Mutational analysis of a minibinder against a bacterial DUF3368 domain-containing protein

The target is a bacterial DUF3368 domain-containing protein.

Target sequence: MAPAISDSSVLIHLSKIGRLELLREFFSNVIITPAVWKEVVDEGKGRHGAHEVEKAYHEGWIKIAQPENKDILRLLEKELDNGEAEAIALAIENNSAILLVDETNGRKIARSFDLKMTGVIGILIRAKTENKIDSMRNEMEKLIREGGFRISNDLYKKALKVVGE

Starting binder sequence: RKRFEFTEREKELARAGDYSRLARAVARRLGIDIEPYYDLIDSGPFLTAKQAIFVLSDVYGSDGEADLEASFDEVL

The predicted pose of the binder on its target:
């Protein structure tokens, strides 16, 4: 079972719909960087994700690590926010890991490095496929309603068809 | 009508179960814009073969699904 490396957005959105624990079920562990911790836990106090990620860290299934290659990190920081840049740099160093990222520019850059990646929709597809959730539709509606997560009409319909709804 | 066929590299990806890279390789070869469906294609660790067939078939339209299914059956 591969580890995951996550940006802030995926953690926050899964927390908003009460599904952060899916990451524990699908990955050997979840690795975040200090910038992601700062954004979600330190700066996110009182918002969704802060308590859930902090609890997961103390339970030992979310871990903190830094990328070692600071040159690649500095280049990435020219195009990406700190959390995304650190996550991608770390994923470059950990070829077996799955990068969790939803933001379009972060995905384009990760794709140029041929990184393995998925996002919130991919996590929910697996959850439905493995019977960890009852309804893909309900979870996507929660993302839209409670998180402001944007899903195109085409992606919404495709996700439902992929899981047989 | 010309039957869809995987390249030898794409067959290797299919055998390895690397459906995300398979989908990206096929799309790149055919000049298909996958950006609207990137979440589905990059769900590779979670995609089954049936799900990969479905994602790729949408890129071709409904006529392509049977050809893709046959190509997967030949590899698997």
């Amino acid at each position: 079972m591969a580890p995951a490396i996550s940006d802030s957005s995926v953690l926050i959105h899964l927390s908003k719909i009460g599904r952060l624990e899916l990451l524990r079920e699908f990955f050997s562990n979840v690795i975040i960087t200090p910038a992601v911790w700062k954004e979600v836990v330190d700066e996110g106090k009182g918002r969704h994700g802060a308590h859930e990620v902090e609890k997961a860290y103390h339970e030992g299934w979310i871990k903190i690590a830094q990328p070692e290659n600071k040159d690649i990190l500095r280049l990435l920081e020219k195009e990406l926010d700190n959390g995304e840049a650190e996550a991608i740099a770390l994923a470059i160093e950990n070829n077996s890991a799955i990068l969790l990222v939803d933001e379009t520019n972060g995905r384009k850059i990760a794709r140029s490095f041929d990184l393995k990646m998925t996002g919130v929709i991919g996590i929910l597809i697996r959850a439905k496929t493995e019977n960890k959730i009852d309804s893909m539709r309900n979870e996507m509606e929660k993302l839209i309603r409670e998180g402001g997560f944007r899903i195109s009409n085409d992606l919404y319909k495709k996700a439902l068809k992929v899981v047989g709804e | 009508r010309k039957r869809f066929e995987f390249t030898e590299r794409e067959k290797e990806l299919a055998r390895a179960g690397d459906y995300s890279r398979l989908a990206r390789a096929v799309a790149r070869r055919l000049g298909i814009d996958i950006e609207p469906y990137y979440d589905l294609i990059d769900s590779g660790p979670f995609l089954t073969a049936k799900q990969a067939i479905f994602v790729l078939s949408d890129v071709y339209g409904s006529d392509g699904e049977a050809d893709l299914e046959a190509s997967f059956d030949e590899v698997l």

All structures and mutational effects described here come from computation, and none is an experimental measurement.

1. p.Phe46Lys is predicted to weaken binding relative to the starting binder, which serves as the baseline until a mutant improves on it. In helix 3 of the binder, Phe46 rests against target Phe27, Thr118, Gly122, Ile123 and Arg126. The mutant cannot be placed reliably on the target, plausibly because a charged, flexible lysine suits this largely nonpolar patch less well than an aromatic ring. The baseline is kept.

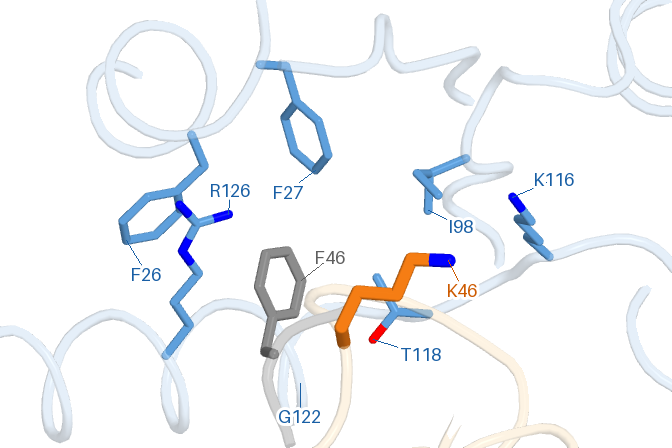
p.Phe46Lys laid onto the baseline pose near target Phe27, Thr118, Gly122 and Arg126, with the old side chain gray, the new one orange and target residues blue. In every panel, a dashed line is a polar contact in that particular model; the text follows the consensus of the predictions, so the two can differ.

2. p.Arg24Met + p.Tyr37Ala + p.Gln51Tyr is computed to be strongly unfavorable and is discarded. In the baseline, Arg24 in helix 2 forms a salt bridge with target Asp114, the loop residue Tyr37 lies against target Lys158, and Gln51 in helix 4 hydrogen-bonds to target Thr129. All of these side chains change together and no dependable complex emerges, so their individual costs are unknown.

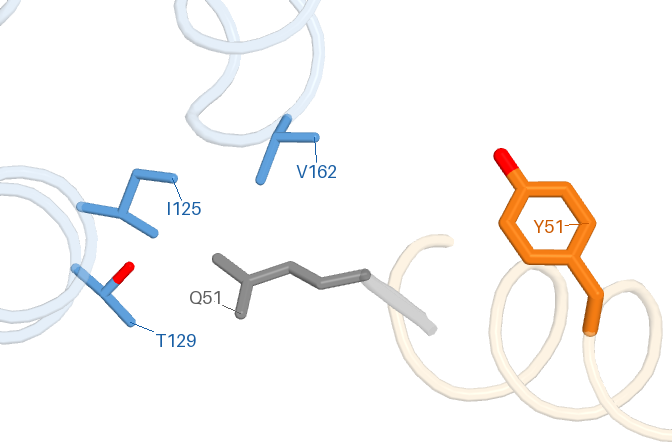
p.Gln51Tyr laid onto the baseline pose beside target Ile125, Thr129 and Val162.

3. p.Ala52Leu + p.Asp58Glu + p.Gly64Leu is predicted to strengthen binding substantially and becomes the baseline. Binder positions 52 (helix 4) and 64 (helix 5) make no consistent contact with the target before or after. Asp58 in helix 4 forms a salt bridge with target Lys158, whereas Glu58 only grazes target Lys161. Elsewhere, binder Ser43 gains a hydrogen bond to target Thr118, and binder Leu47 meets target Ile125. The leucines might stabilize the binder's helices, but the contacts do not single out any mutation as the cause.

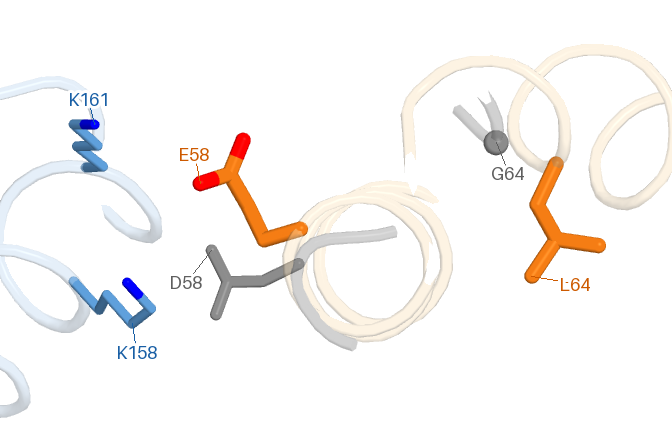
p.Asp58Glu and p.Gly64Leu, shown with target Lys158 and Lys161.

4. p.Arg21His + p.Pro45Trp + p.Phe46Asp is predicted to be highly deleterious, leaving the baseline unchanged. Arg21 in helix 2 normally hydrogen-bonds to the backbone of target Asp114, and Pro45 in helix 3 brushes target Ile98 and Met117. The mutant's position on the target is uncertain. A carboxylate in place of the Phe46 ring is a likely burden, although the other mutations may contribute.

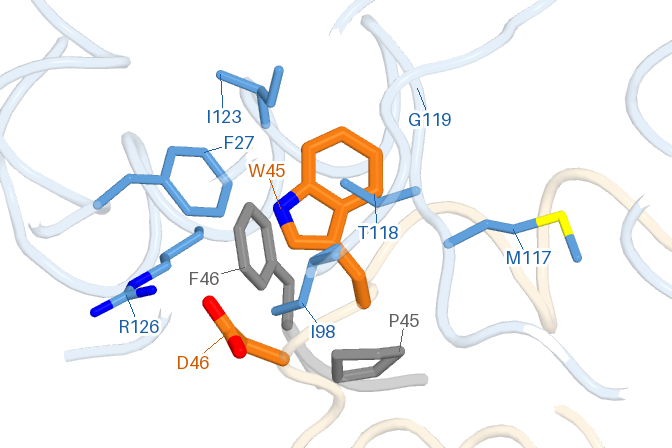
p.Phe46Asp and p.Pro45Trp laid onto the baseline pose near target Phe27, Ile98, Met117, Ile123 and Arg126.

5. p.Arg24Leu + p.Leu40Ile + p.Glu58Asp is computed to be unfavorable and is not retained. Leu24 keeps only a trace of the arginine's contact with target Arg111. In helix 3, Ile40 preserves the leucine's contacts with target Leu155 and Lys158 and adds Val162. Asp58 restores the salt bridge to target Lys158, while binder Phe46 and Leu47 lose target Phe26 and Ile125, respectively. Regaining the salt bridge does not offset the combined changes.

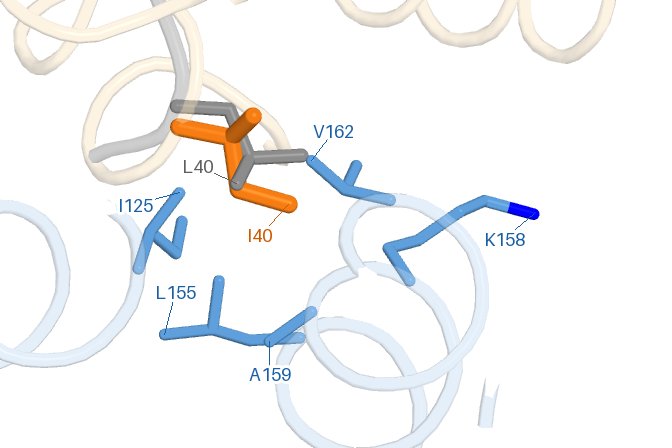
p.Leu40Ile among target Leu155, Lys158, Ala159 and Val162.

6. For p.Tyr38Ser + p.Gln51Asn + p.Ser57Ile, the prediction is weaker binding, and the baseline stands. Tyr38 in helix 3 leans on target Arg111, whereas Ser38 makes a backbone-mediated hydrogen bond with target Arg107. Gln51 hydrogen-bonds to target Thr129 and the backbone of Val162, but the shorter Asn51 only skims both. Binder position 57 makes no lasting contact with either side chain. A new salt bridge from binder Glu35 to target Arg111 is among several gains that fail to compensate.

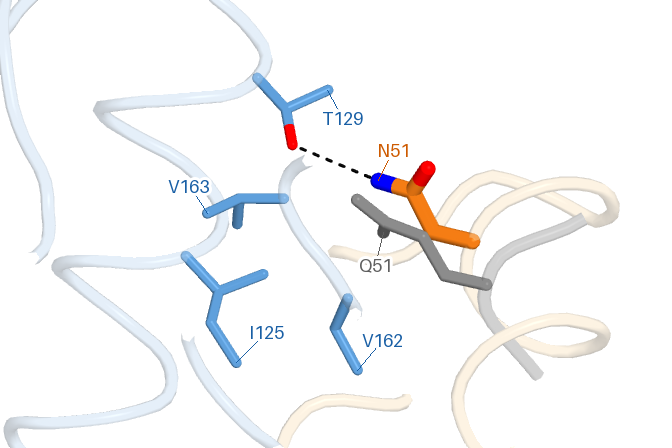
p.Gln51Asn with target Ile125, Thr129, Val162 and Val163.

7. p.Tyr37Trp + p.Ser43Phe + p.Phe46Glu is predicted to weaken binding severely and is dropped. The mutations enlarge the side chain beside target Lys158, remove the hydroxyl that bonds to target Thr118, and put an acid in place of the Phe46 ring. No reliable binding geometry is found. Crowding and burial of charge are both possible causes, and this mutant cannot separate them.

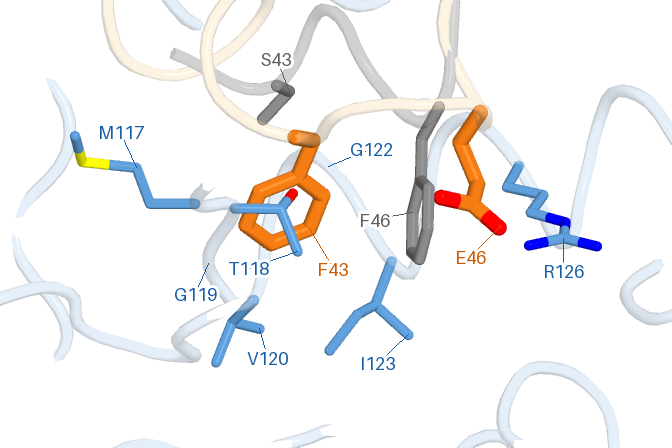
p.Ser43Phe and p.Phe46Glu laid onto the baseline pose near target Thr118, Gly122, Ile123 and Arg126.

8. p.Ser43His + p.Phe46Gln + p.Val55Lys is computed to be markedly unfavorable, so the baseline remains. Besides altering binder positions 43 and 46, it introduces a charge in helix 4 where Val55 lightly contacts target Val162. The complex is again poorly defined. This fits a preference for a nonpolar ring at position 46, without isolating that effect.

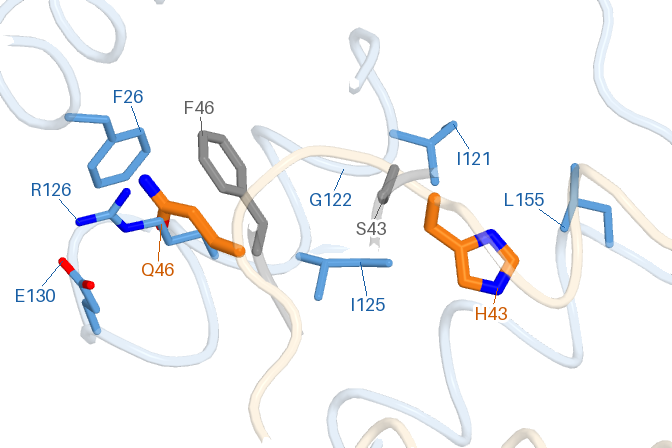
p.Phe46Gln and p.Ser43His laid onto the baseline pose near target Phe26, Ile121, Gly122, Ile125 and Arg126.

9. p.Arg21Glu + p.Asp39Gly + p.Ser43Ala is predicted to be deleterious and is set aside. Glu21 brings a negative charge close to target Asp114, where the arginine donated a hydrogen bond. In helix 3, Gly39 gives up the aspartate's contact with target Leu155 and only brushes Ile121 and Gly122. Ala43 cannot keep the side-chain hydrogen bond to target Thr118. Charge repulsion and the poor helix propensity of glycine could both contribute.

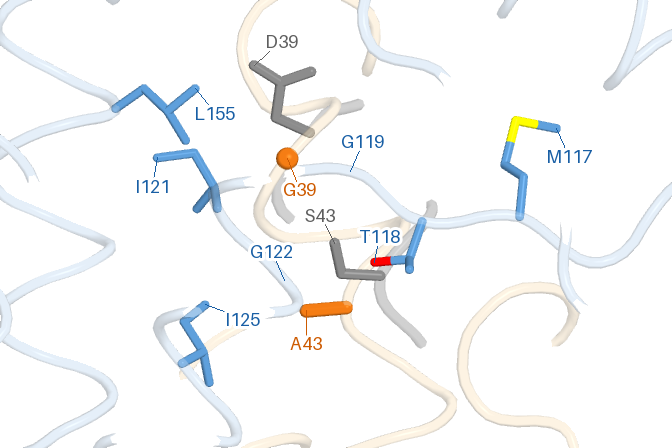
p.Ser43Ala and p.Asp39Gly with target Thr118, Ile121, Gly122, Ile125 and Leu155.

10. p.Pro45Leu is predicted to weaken binding and is not carried forward. Leu45 rests against target Ile98 and Lys116, where the proline only grazes Ile98 and Met117. However, binder Phe46 loses contact with target Phe26 and Gly122, and binder Ser43 loses its bond to target Thr118. Despite some new contacts elsewhere, this suggests that proline helps seat the neighboring part of helix 3.

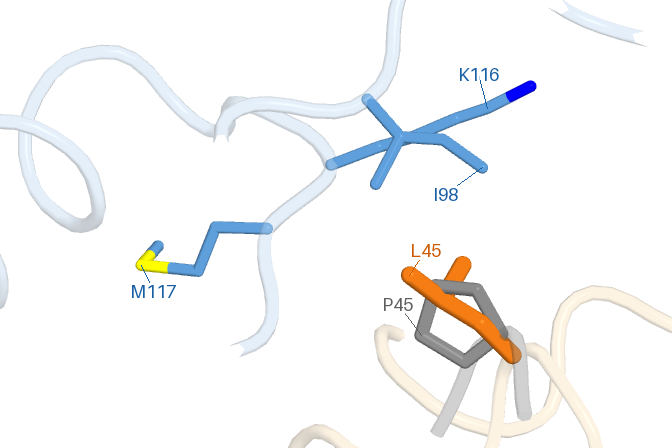
p.Pro45Leu beside target Ile98, Lys116 and Met117.

11. On its own, p.Gln51Asn is computed to be unfavorable, and the baseline is retained. The hydrogen bonds to target Thr129 and the Val162 backbone disappear, leaving only marginal contact with Val162. Binder Ser43 and Leu47 also lose their contacts with target Thr118 and Ile125. Asparagine has the same amide as glutamine but one methylene fewer, so reach appears to matter here.

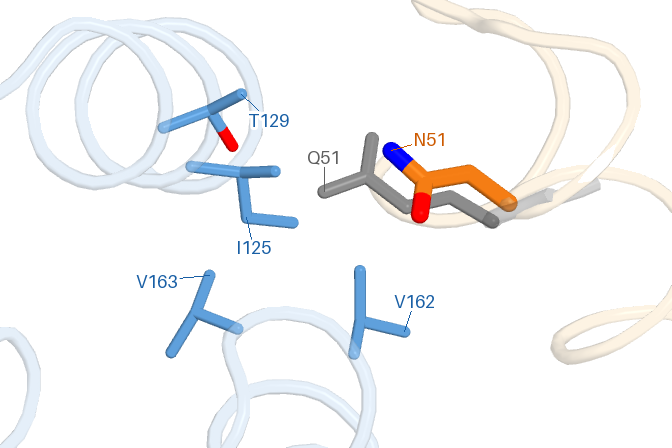
p.Gln51Asn near target Thr129, Val162 and Val163.

12. p.Asp42Phe + p.Pro45Met + p.Phe54Glu is predicted to be deleterious and is not adopted. Asp42 in helix 3 forms salt bridges with target Arg107 and Arg111, which Phe42 cannot do, although it lies against target Met117 and Thr118. Met45 reaches target Lys116. In helix 4, Phe54 covers target Lys161 and Val162, while Glu54 retains only slight contact with Val162. The binder also shifts on the target, so the loss cannot be assigned to one position.

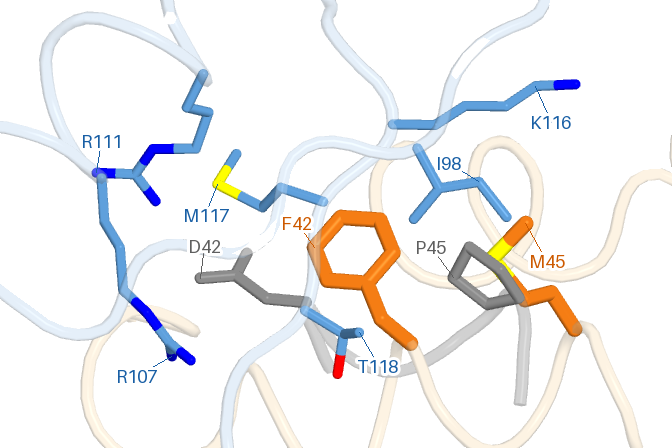
p.Asp42Phe and p.Pro45Met with target Arg107, Arg111, Lys116, Met117 and Thr118.

13. p.Asp39Leu is predicted to be neutral, and the baseline stays. Leu39 keeps the contact with target Leu155 and extends to target Phe149 and Ile151, a nonpolar setting that should suit it. Binder Arg9 gains a salt bridge with target Asp114, but binder Tyr38 loses target Arg111 and binder Ser43 loses its bond to target Thr118. The gains and losses may roughly cancel.

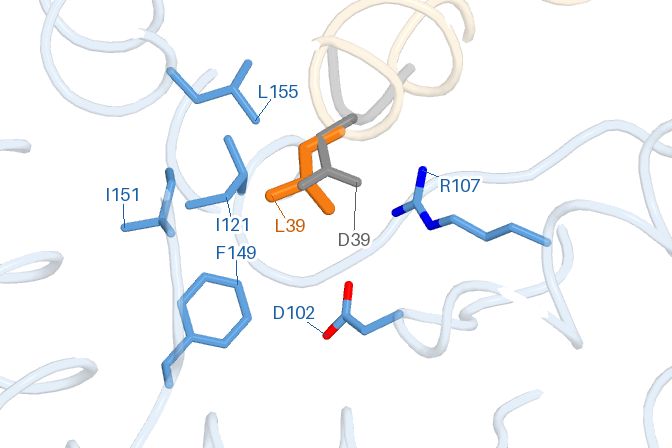
p.Asp39Leu among target Arg107, Ile121, Phe149, Ile151 and Leu155.

14. p.Phe46Ser is computed to be unfavorable and is discarded. Ser46 touches target Gly122 and hydrogen-bonds to its backbone, but the ring's contacts with target Phe26, Phe27, Thr118, Ile123 and Arg126 are gone. The new polar bond apparently cannot replace that broad packing surface.

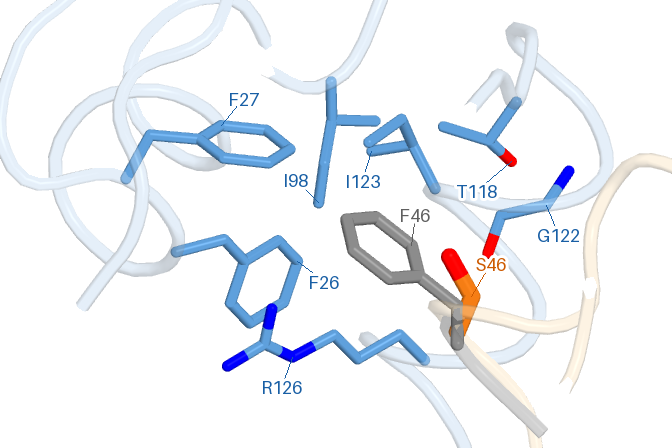
p.Phe46Ser with target Phe26, Phe27, Thr118, Gly122, Ile123 and Arg126.

15. p.Leu40Lys is predicted to weaken binding greatly, so the baseline is kept. Leu40 lies against target Leu155 and Lys158, and the lysine mutant has no well-defined placement. A positive charge is probably ill suited to a site between a hydrophobic side chain and another lysine.

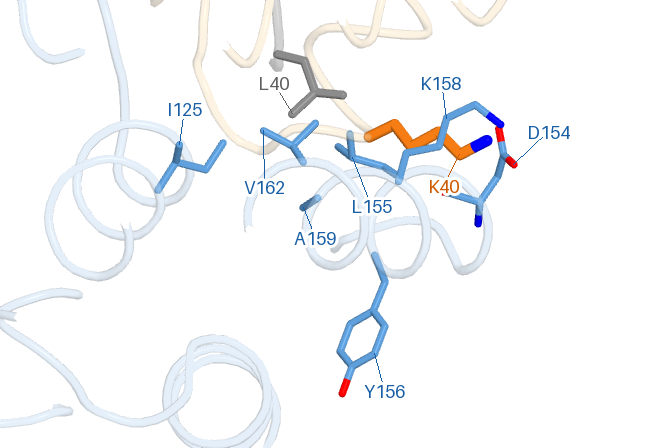
p.Leu40Lys laid onto the baseline pose near target Leu155, Lys158, Ala159 and Val162.

16. p.Phe46Ala is predicted to be strongly deleterious and is not retained. Without the ring that spans target Phe27, Gly122, Ile123 and Arg126, no trustworthy complex is obtained. Nonpolar character alone therefore seems insufficient, and bulk is probably needed too. The backbone hydrogen bond available to Ser46 may explain the milder effect of serine.

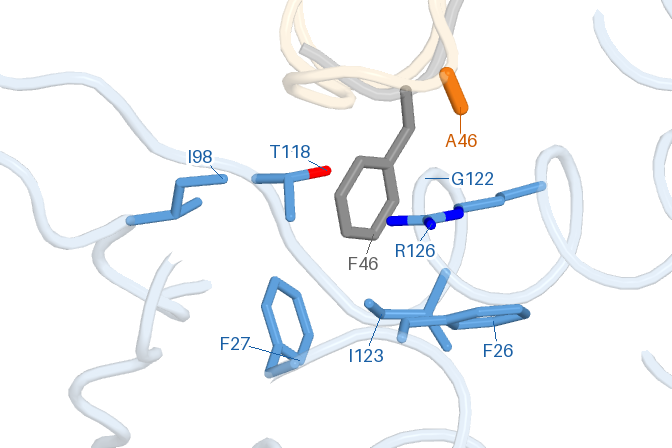
p.Phe46Ala with target Phe26, Phe27, Thr118, Gly122, Ile123 and Arg126.

17. p.Asp39Ala is computed to be strongly favorable and becomes the baseline. Ala39 keeps the contact with target Leu155 and adds Ile121. Binder Arg9, Ser20 and Arg21 gain interactions with target Asp114, Lys116 and Asn95, respectively, while binder Tyr38, Phe46 and Leu47 lose contacts with target Arg111, Phe26 and Ile125. Because leucine is neutral here, removing the charge is unlikely to be the whole explanation. A small, helix-favoring side chain may let helix 3 settle better against the target.

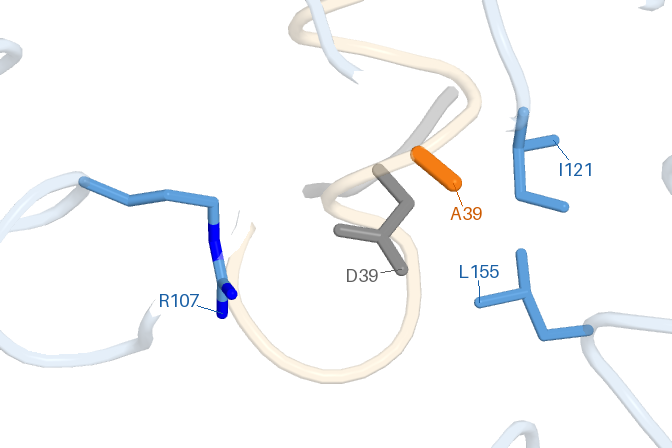
p.Asp39Ala beside target Arg107, Ile121 and Leu155.

The best design overall is mutant 17, which carries p.Asp39Ala + p.Ala52Leu + p.Asp58Glu + p.Gly64Leu. It is predicted to bind much more strongly than the starting binder, and its interface is modelled with confidence.

Final binder sequence: RKRFEFTEREKELARAGDYSRLARAVARRLGIDIEPYYALIDSGPFLTAKQLIFVLSEVYGSDLEADLEASFDEVL

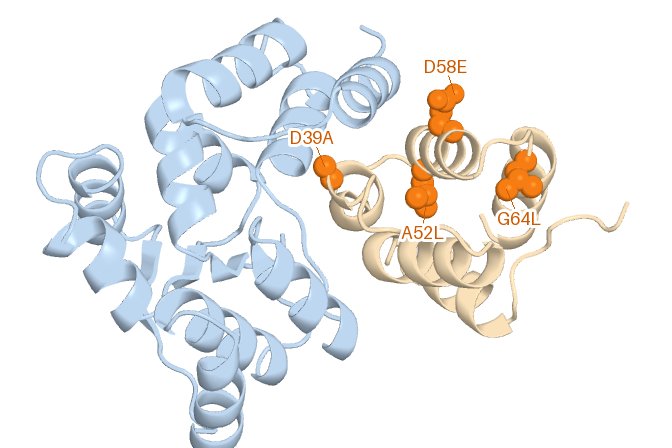
The final complex, with the target pale blue, the binder pale orange and the side chains that differ from the start as orange spheres.

For this target, the predictions favor an interface centered on binder helices 3 and 4. Single mutations support a large aromatic side chain at position 46, against target Phe27, Gly122, Ile123 and Arg126, and an aliphatic one at position 40, against target Leu155, Lys158 and Ala159. They also favor alanine at 39 beside target Ile121, proline at 45, and glutamine at 51, which is long enough to hydrogen-bond to target Thr129.

Complementary charges surround this core in the final model. Binder Arg9, Arg21 and Arg24 pair with target Asp114, binder Glu35 with target Arg107 and Arg111, and binder Asp42 with target Arg111. Binder Glu58 now bridges to target Lys158, and binder Phe54 covers target Lys161 and Val162. None of these positions is tested alone, and Leu52, Glu58 and Leu64 are supported only as a set.

The predictions argue against small, polar or charged residues at binder position 46, lysine at 40, leucine at 45 and a shorter amide at 51. Less certainly, they also disfavor an acid facing target Asp114.